# Editing a nanobody against a Eubacterium DUF5301 protein

The target was a DUF5301 domain-containing protein from Eubacterium, possibly just one domain of it. The site combined helical surface with neighboring strand and loop, and mixed hydrophobic side chains with acidic ones.

Target sequence: MTLFACGKKANPIILPQSSDVVSVDVIDGENTVNSSDKTWIDEVISGLSDSKQTNRESVQDSPHVNDYIRIEINSQTEKTTVFVYKDKGKFYIEQPYNGIYIIDSDLYKMFWELY

The binder was a 122-residue nanobody, starting from: QVQLQESGGGLVQAGDSLRLSCTTSGSSILFSDMGWFRQAPGEEREFGASIKLGGRPDYADSVKGRFTISRDNAKNTVYLQMNSLKAEDTAVYYCAAKAASLRATGGEFDYWGQGTQVTVSS

A model of the two together, with the target as the first chain:
């Protein structure tokens, strides 16, 4: 009898369909940028959807790092929250109590370059 | 139909100040960077200053300390405060903007105004 390792802890990322998104808020501390630029929104949703699940659990309301950006994705009926941050040379997104996901540096830089 | 419209150019004496404005209209495009380039007669267009949506500025060495760039996102307007003007600041000043994009890091300014003349006499 062989013992199998436990399964992965990360859930699939939860995102609205790009066509349902009205606007996106990008929040860095007290600074907020709101955009309804449809092309940019499509890029955001696509980039977040391409993220890779990790085995790390999200068990907190916000990331445990000094610097992060909070993304609020506003559809007509719901608001989806995603945090974006760098930790130890790698780039992540986090959905509180859902998962932590690895992203490319380009997506991270796109949000950070707004500031 | 994106439009960048500059204003505030003119003729001034060396040592004077001028404030340029640039307002964007006709689009919901998110501009991650807005800035000012300038072109003197017979020369190539050169970078002057830029500012990110979050307010972080960048300046060419030739204007650092004399020019201040600022941005009012609610008015879709970028400003260039030019102090201690010199004859070599004489140029057409162009407003420019860069759309936010996954491919935008290190990219080019894709949106340009028509330019406003600044002439500094000695």
């Amino acid at each position: 009898m062989t013992l199998f390792a436990c399964g992965k802890k990360a859930n699939p990322i939860i995102l609205p369909q790009s066509s349902d998104v009205v606007s996106v808020d990008v929040i860095d501390g007290e600074n907020t940028v709101n955009s309804s630029d449809k092309t940019w929104i499509d890029e955001v949703i696509s980039g977040l959807s391409d993220s890779k699940q990790t085995n790390r659990e999200s068990v907190q309301d916000s990331p445990h790092v000094n610097d992060y950006i909070r993304i609020e994705i506003n559809s007509q009926t719901e608001k989806t929250t995603v945090f974006v941050y760098k930790d130890k040379g790698k780039f992540y997104i986090e959905q509180p109590y859902n998962g932590i996901y690895i992203i490319d540096s380009d997506l991270y830089k796109m949000f950070w370059e707004l500031y | 139909q994106v439009q960048l419209q500059e204003s505030g150019g003119g003729l001034v004496q060396a040592g004077d100040s001028l404030r340029l404005s640039c307002t964007t209209s006709g689009s919901s495009i998110l501009f991650s960077d807005m800035g000012w380039f300038r072109q003197a007669p017979g020369e190539e267009r050169e970078f002057g200053a830029s500012i990110k949506l979050g307010g972080r500025p960048d300046y060419a060495d030739s204007v650092k300390g004399r020019f201040t760039i600022s941005r009012d996102n609610a008015k879709n307007t970028v400003y260039l405060q030019m102090n201690s003007l010199k004859a070599e600041d004489t140029a057409v000043y162009y407003c420019a903007a860069k759309a936010a994009s996954l491919r935008a890091t290190g990219g080019e300014f894709d949106y340009w105004g028509q330019g406003t003349q600044v002439t500094v006499s000695s």

All structures and binding outcomes here were computed, not measured. Numbering is sequential along each chain rather than following an antibody scheme.

At the start, Leu30 in the binder's CDR1 lay against target Ser35, Asp37, Trp40 and Leu114. CDR2 met target Val33 and the tail from Glu113 to Tyr115, while CDR3 reached target Trp40, Glu43, Leu107 and Met110.

## Leu102Pro

Given Leu102Pro in CDR3, the model expected essentially unaltered binding. Leucine had touched target Glu43, Leu107 and Met110 and made a backbone hydrogen bond to Glu43. Proline, which has no backbone NH, kept only the Met110 contact. Binder Arg103 gained a salt bridge to Glu43, which may have compensated. The starting design remained the running best.

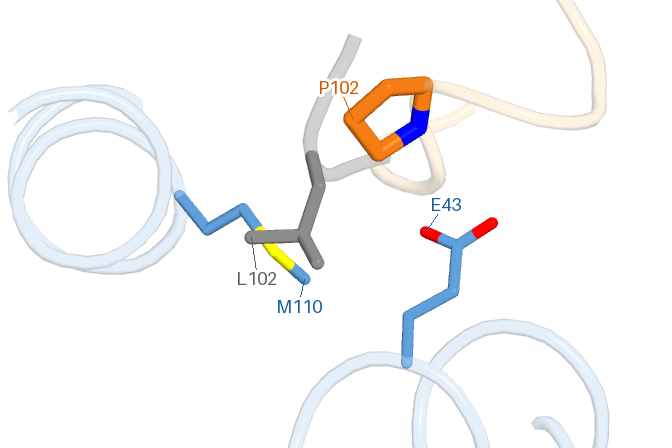
Leu102Pro near target Glu43 and Met110, with the old side chain gray, the new one orange and target residues blue. These views use one predicted model apiece and draw its polar contacts as dashes; a bond that most other predictions lack is treated as absent in the text.

## Arg56His

With Arg56His in CDR2, the binder was predicted to perform like the running best. Arginine had rested against target Tyr115, whereas histidine only grazed it, suggesting that this contact contributed little. The edit was not kept.

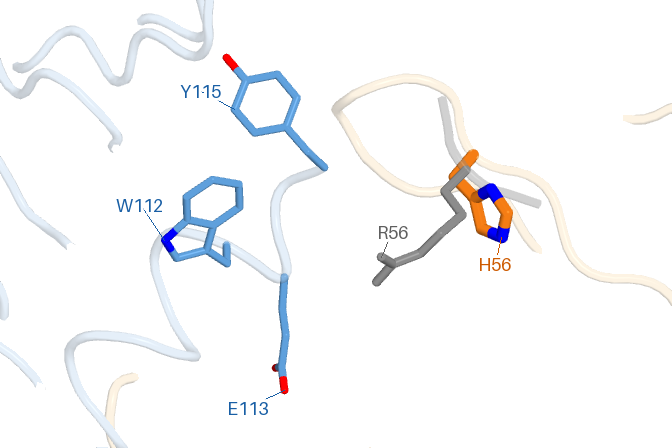
Arg56His with target Trp112, Glu113 and Tyr115.

## Thr105Ser

Predicted binding under Thr105Ser was preserved. Neither small hydroxyl side chain made a lasting contact from this CDR3 position, so losing a methyl group had little to disturb. Threonine stayed.

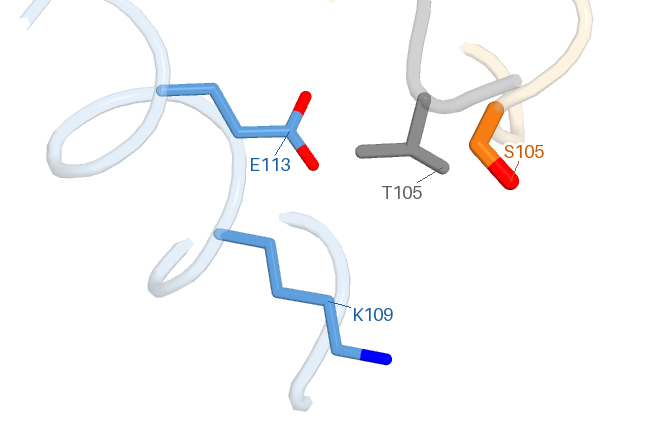
Thr105Ser with target Lys109 and Glu113.

## Leu102Ile and Thr105Gln

Applied together, Leu102Ile and Thr105Gln were predicted to benefit binding. Isoleucine retained leucine's contacts and added target Asp106, to which the longer glutamine also hydrogen-bonded. Over in CDR2, Arg56 gained a salt bridge to target Glu113. Better coverage of the helix plausibly helped, though neither edit could be credited alone. Both were carried into the new running best.

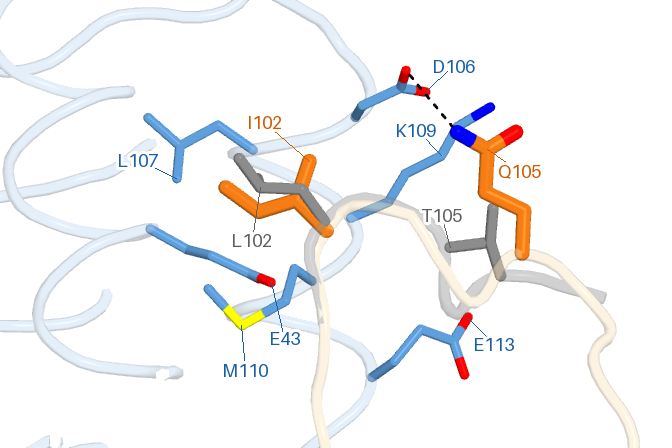
Leu102Ile and Thr105Gln with target Glu43, Asp106, Leu107, Lys109, Met110 and Glu113.

## Ser28Lys and Ile102Glu

Ser28Lys with Ile102Glu left the binder neither more nor less potent in the prediction. In CDR1, lysine merely brushed the target loop at Ser36 and Asp37, much as serine had. Glutamate gave up isoleucine's packing but kept the backbone bond to target Glu43. Binder Lys52 and Arg56 lost their salt bridges to target Glu113, while new contacts from binder Ser101 to Trp40 and Arg103 to Glu43 perhaps offset the losses. Neither edit was retained.

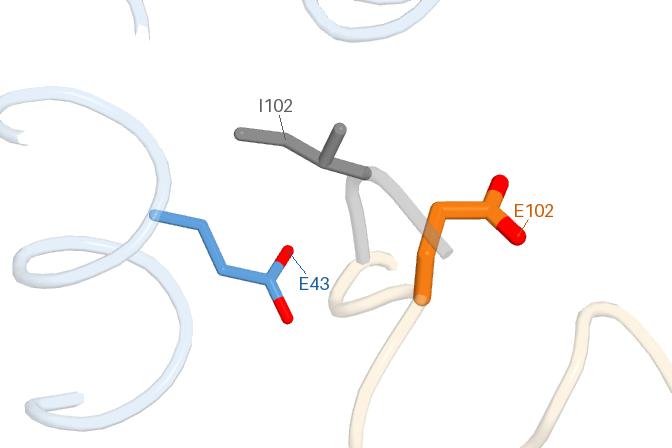
Ile102Glu beside target Glu43.

## Leu53Tyr and Gly54Arg

Given Leu53Tyr and Gly54Arg, the model expected greatly diminished binding. Both CDR2 positions had formed backbone hydrogen bonds with target Leu114, and Leu53 had nestled against it and Val33. The variant could not be placed reliably. An aromatic ring or a positive charge may have suited this hydrophobic patch poorly, but their effects could not be separated. Both were dropped.

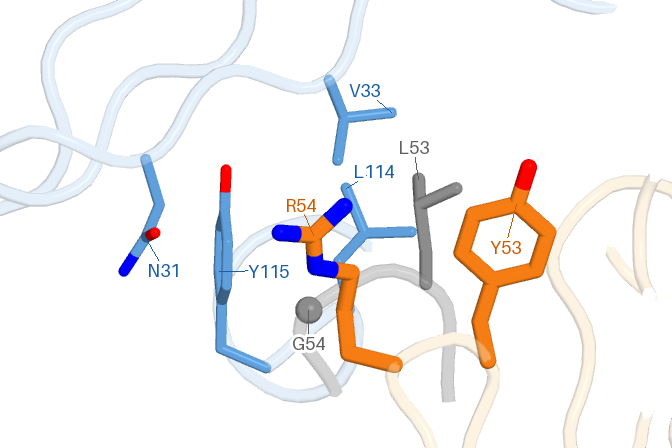
Leu53Tyr and Gly54Arg with target Asn31, Val33, Leu114 and Tyr115.

## Ser32Val

With Ser32Val in CDR1, the binder was predicted to underperform the running best. Valine packed against target Leu114, which serine had scarcely reached, but binder Lys52 and Arg56 lost their hold on target Glu113. Those salt bridges had already disappeared once without a net penalty, so the contacts did not fully explain the decline. Serine was kept.

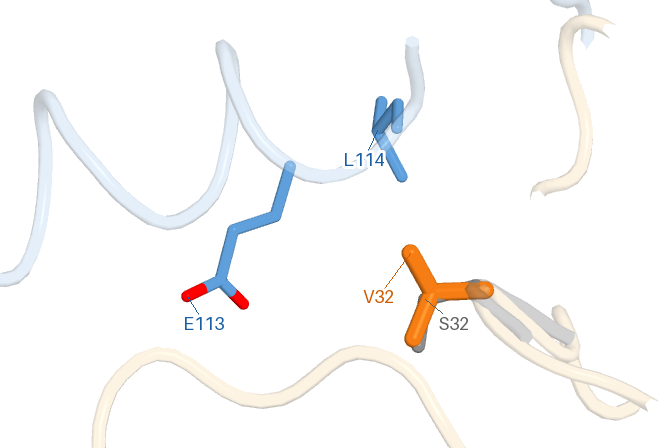
Ser32Val with target Glu113 and Leu114.

## Lys52Asp and Arg56Tyr

Predicted binding under Lys52Asp and Arg56Tyr was severely impaired. Both original CDR2 side chains had paired with target Glu113, and no dependable pose emerged without them. Removing their positive charges while introducing a carboxylate near a glutamate could have caused repulsion, although neither edit was tested alone. The pair was discarded.

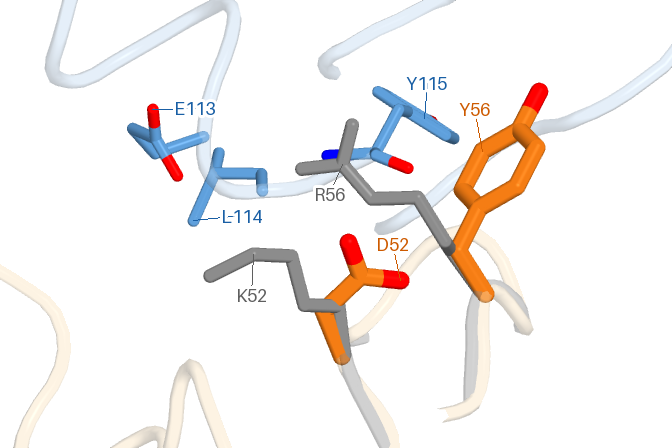
Lys52Asp and Arg56Tyr with target Glu113, Leu114 and Tyr115.

## Ile29Val

Applied to this binder, Ile29Val was predicted to be neutral. Either side chain only skimmed target Asp37 from CDR1. The salt bridges from binder Lys52 and Arg56 to target Glu113 vanished again, suggesting that they were dispensable as fixed pairings. Isoleucine stayed.

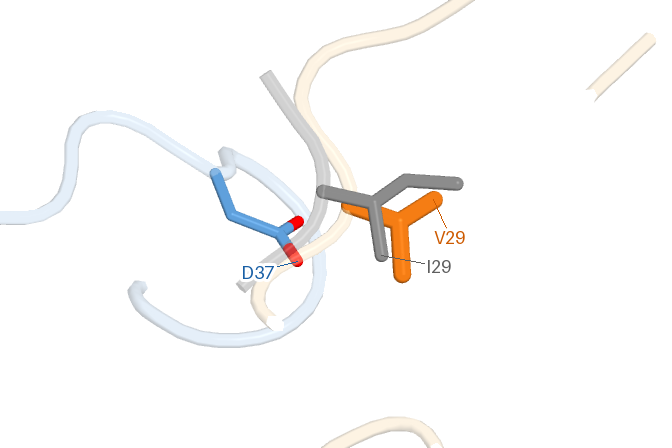
Ile29Val beside target Asp37.

## Ser28Ile and Arg56Leu

Ser28Ile with Arg56Leu rendered the binder far less potent in the prediction. Serine had been peripheral, arginine had paired with target Glu113, and their replacements left the pose uncertain. Hydrophobic groups may have been unwelcome beside these polar surfaces. Lost charge alone was an unconvincing explanation, since largely neutral histidine had been tolerated at 56 earlier. Neither edit was kept.

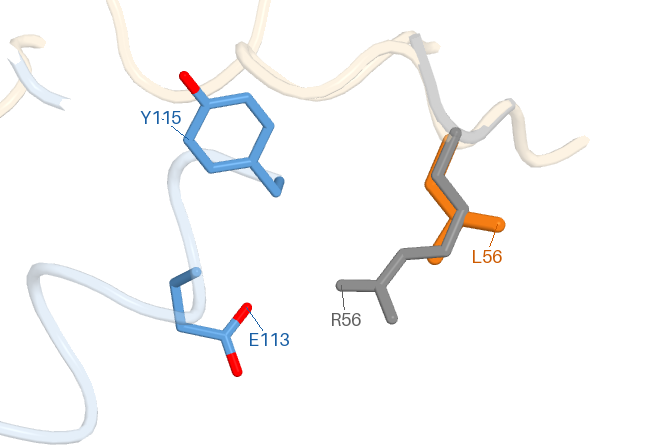
Arg56Leu with target Glu113 and Tyr115.

## Arg56Lys

Given Arg56Lys, the model expected about the same binding. Lysine preserved the charge but not the salt bridge to target Glu113, and only glanced off Tyr115. Binder Lys52 also let go of Glu113, again with no evident cost. Arginine remained.

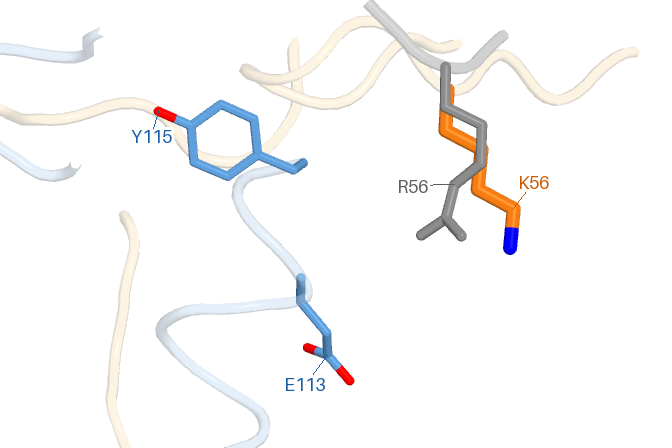
Arg56Lys with target Glu113 and Tyr115.

## Leu30Asn

With Leu30Asn, the binder was predicted to fall far short of the running best. Leucine had lain against target Ser35, Asp37 and Trp40, with a backbone hydrogen bond to Asp37. With asparagine, no convincing complex was found. A polar amide probably could not replace hydrophobic packing against the tryptophan ring, and the edit was rejected.

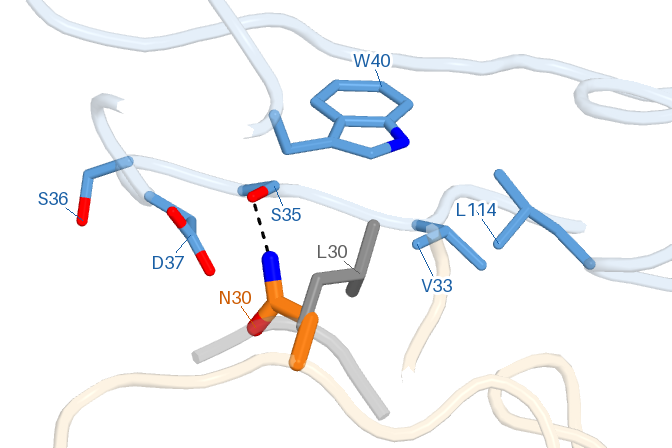
Leu30Asn with target Val33, Ser35, Ser36, Asp37, Trp40 and Leu114.

## Ser32Met

Predicted binding under Ser32Met was strongly impaired. Serine had sat at the edge of target Leu114, but the binder now adopted a different pose in which methionine made no stable contact. Taken with valine, this suggested little room for a larger hydrophobic group here. Serine stayed.

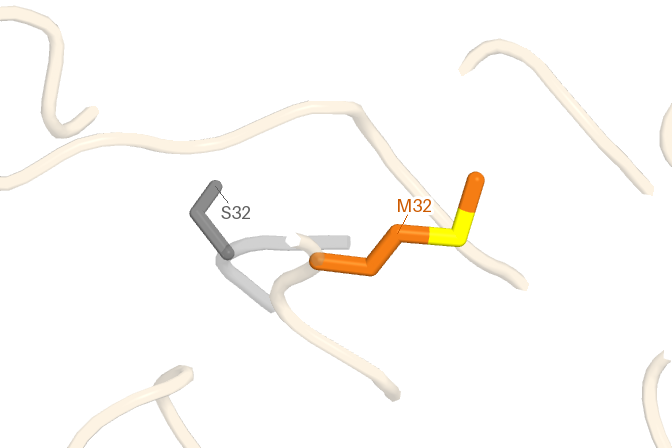
Ser32Met, with no target residue near enough to be drawn.

## Gly54Met

Applied to the running best, Gly54Met was predicted to benefit binding. Methionine kept glycine's backbone bond to target Leu114 and added packing against Asn31, Val33, Leu114 and Tyr115. Binder Lys52 gained a hydrogen bond to the backbone of target Glu113, while Arg56 lost its salt bridge. A flexible, uncharged side chain apparently filled unused space between strand and tail, so bulk at 54 was not in itself a problem. This became the running best.

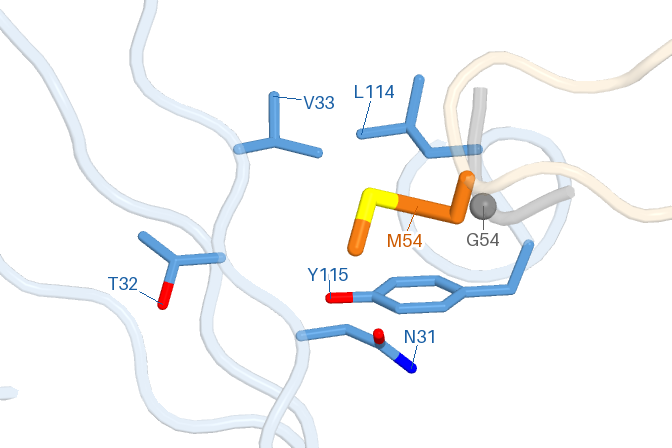
Gly54Met with target Asn31, Thr32, Val33, Leu114 and Tyr115.

## Gln105Val

Gln105Val rendered the binder more potent in the prediction. Glutamine had by now lost its steady contact with the target, whereas valine settled against target Lys109 and Met110. Binder Met54 also reached target Ile27, and binder Lys98 formed a salt bridge to Glu113. Valine is shaped much like the original threonine, so its nonpolar surface probably mattered, suiting methionine and the aliphatic stem of lysine. The edit was carried forward.

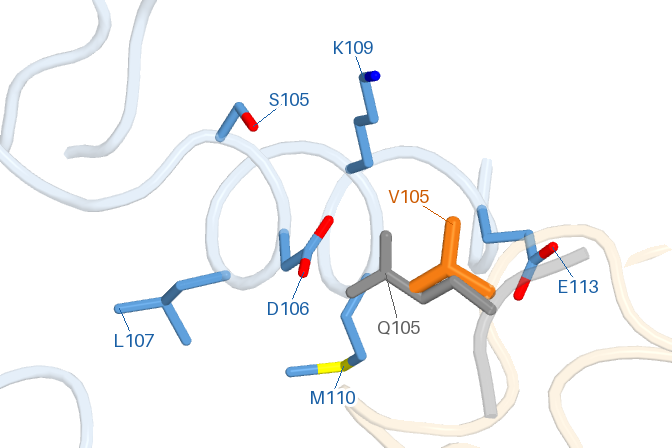
Gln105Val with target Asp106, Leu107, Lys109, Met110 and Glu113.

## Leu53Ala and Glu108Gly

Given Leu53Ala and Glu108Gly, the model expected little change in binding. Alanine lost target Val33 but kept the packing and backbone bond with Leu114, which binder Leu30 now touched too. Neither residue at CDR3 position 108 engaged the target, though binder Asp33 no longer sat close to the like-charged target Glu113. Gains and losses may have balanced, and neither edit was adopted.

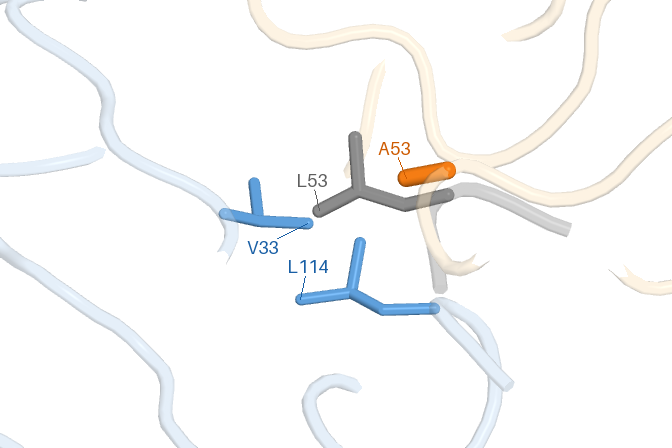
Leu53Ala with target Val33 and Leu114.

## Ile29Val

Assessed on this newer background, Ile29Val was predicted to match the running best. Both side chains again made only marginal contact with target Asp37, and binder Lys52 lost its packing on target Leu114 without apparent consequence. The edit was not kept.

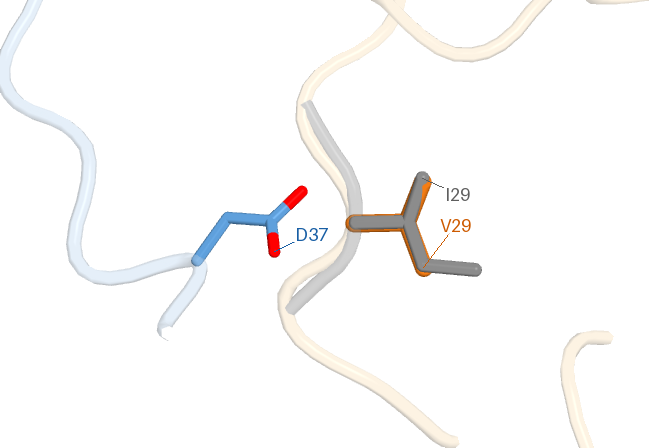
Ile29Val next to target Asp37.

## The resulting design

The best design overall carried Gly54Met, Leu102Ile and Thr105Val, the last reached by way of glutamine. It was predicted to bind far better than the start, with a confidently modelled interface.

Final sequence: QVQLQESGGGLVQAGDSLRLSCTTSGSSILFSDMGWFRQAPGEEREFGASIKLMGRPDYADSVKGRFTISRDNAKNTVYLQMNSLKAEDTAVYYCAAKAASIRAVGGEFDYWGQGTQVTVSS

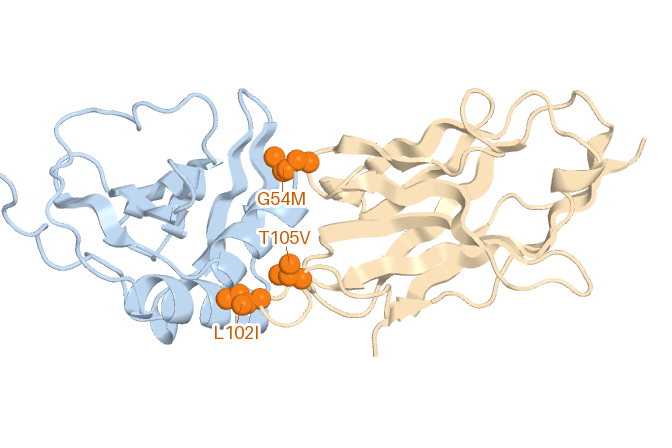
The final complex, with the target pale blue, the binder pale orange and side chains that differ from the start as orange spheres.

## What this target wants

The predictions favored well-placed hydrophobic side chains on each binder loop: leucine at 30 against target Trp40, methionine at 54 between the target's strands and Tyr115, and valine at 105 against target Lys109 and Met110. Backbone hydrogen bonds from binder 53 and 54 to target Leu114 accompanied this packing. Isoleucine at 102 covered target Leu107 and Met110 and, with binder Ser101, hydrogen-bonded to Glu43, although 102 tolerated quite different residues.

The improved designs kept basic binder residues near target Glu113, but individual salt bridges came and went. The predictions argued against polar asparagine at binder 30 and larger hydrophobic residues at 32. They also disfavored Tyr53 with Arg54, Asp52 with Tyr56, and Ile28 with Leu56, though only as pairs.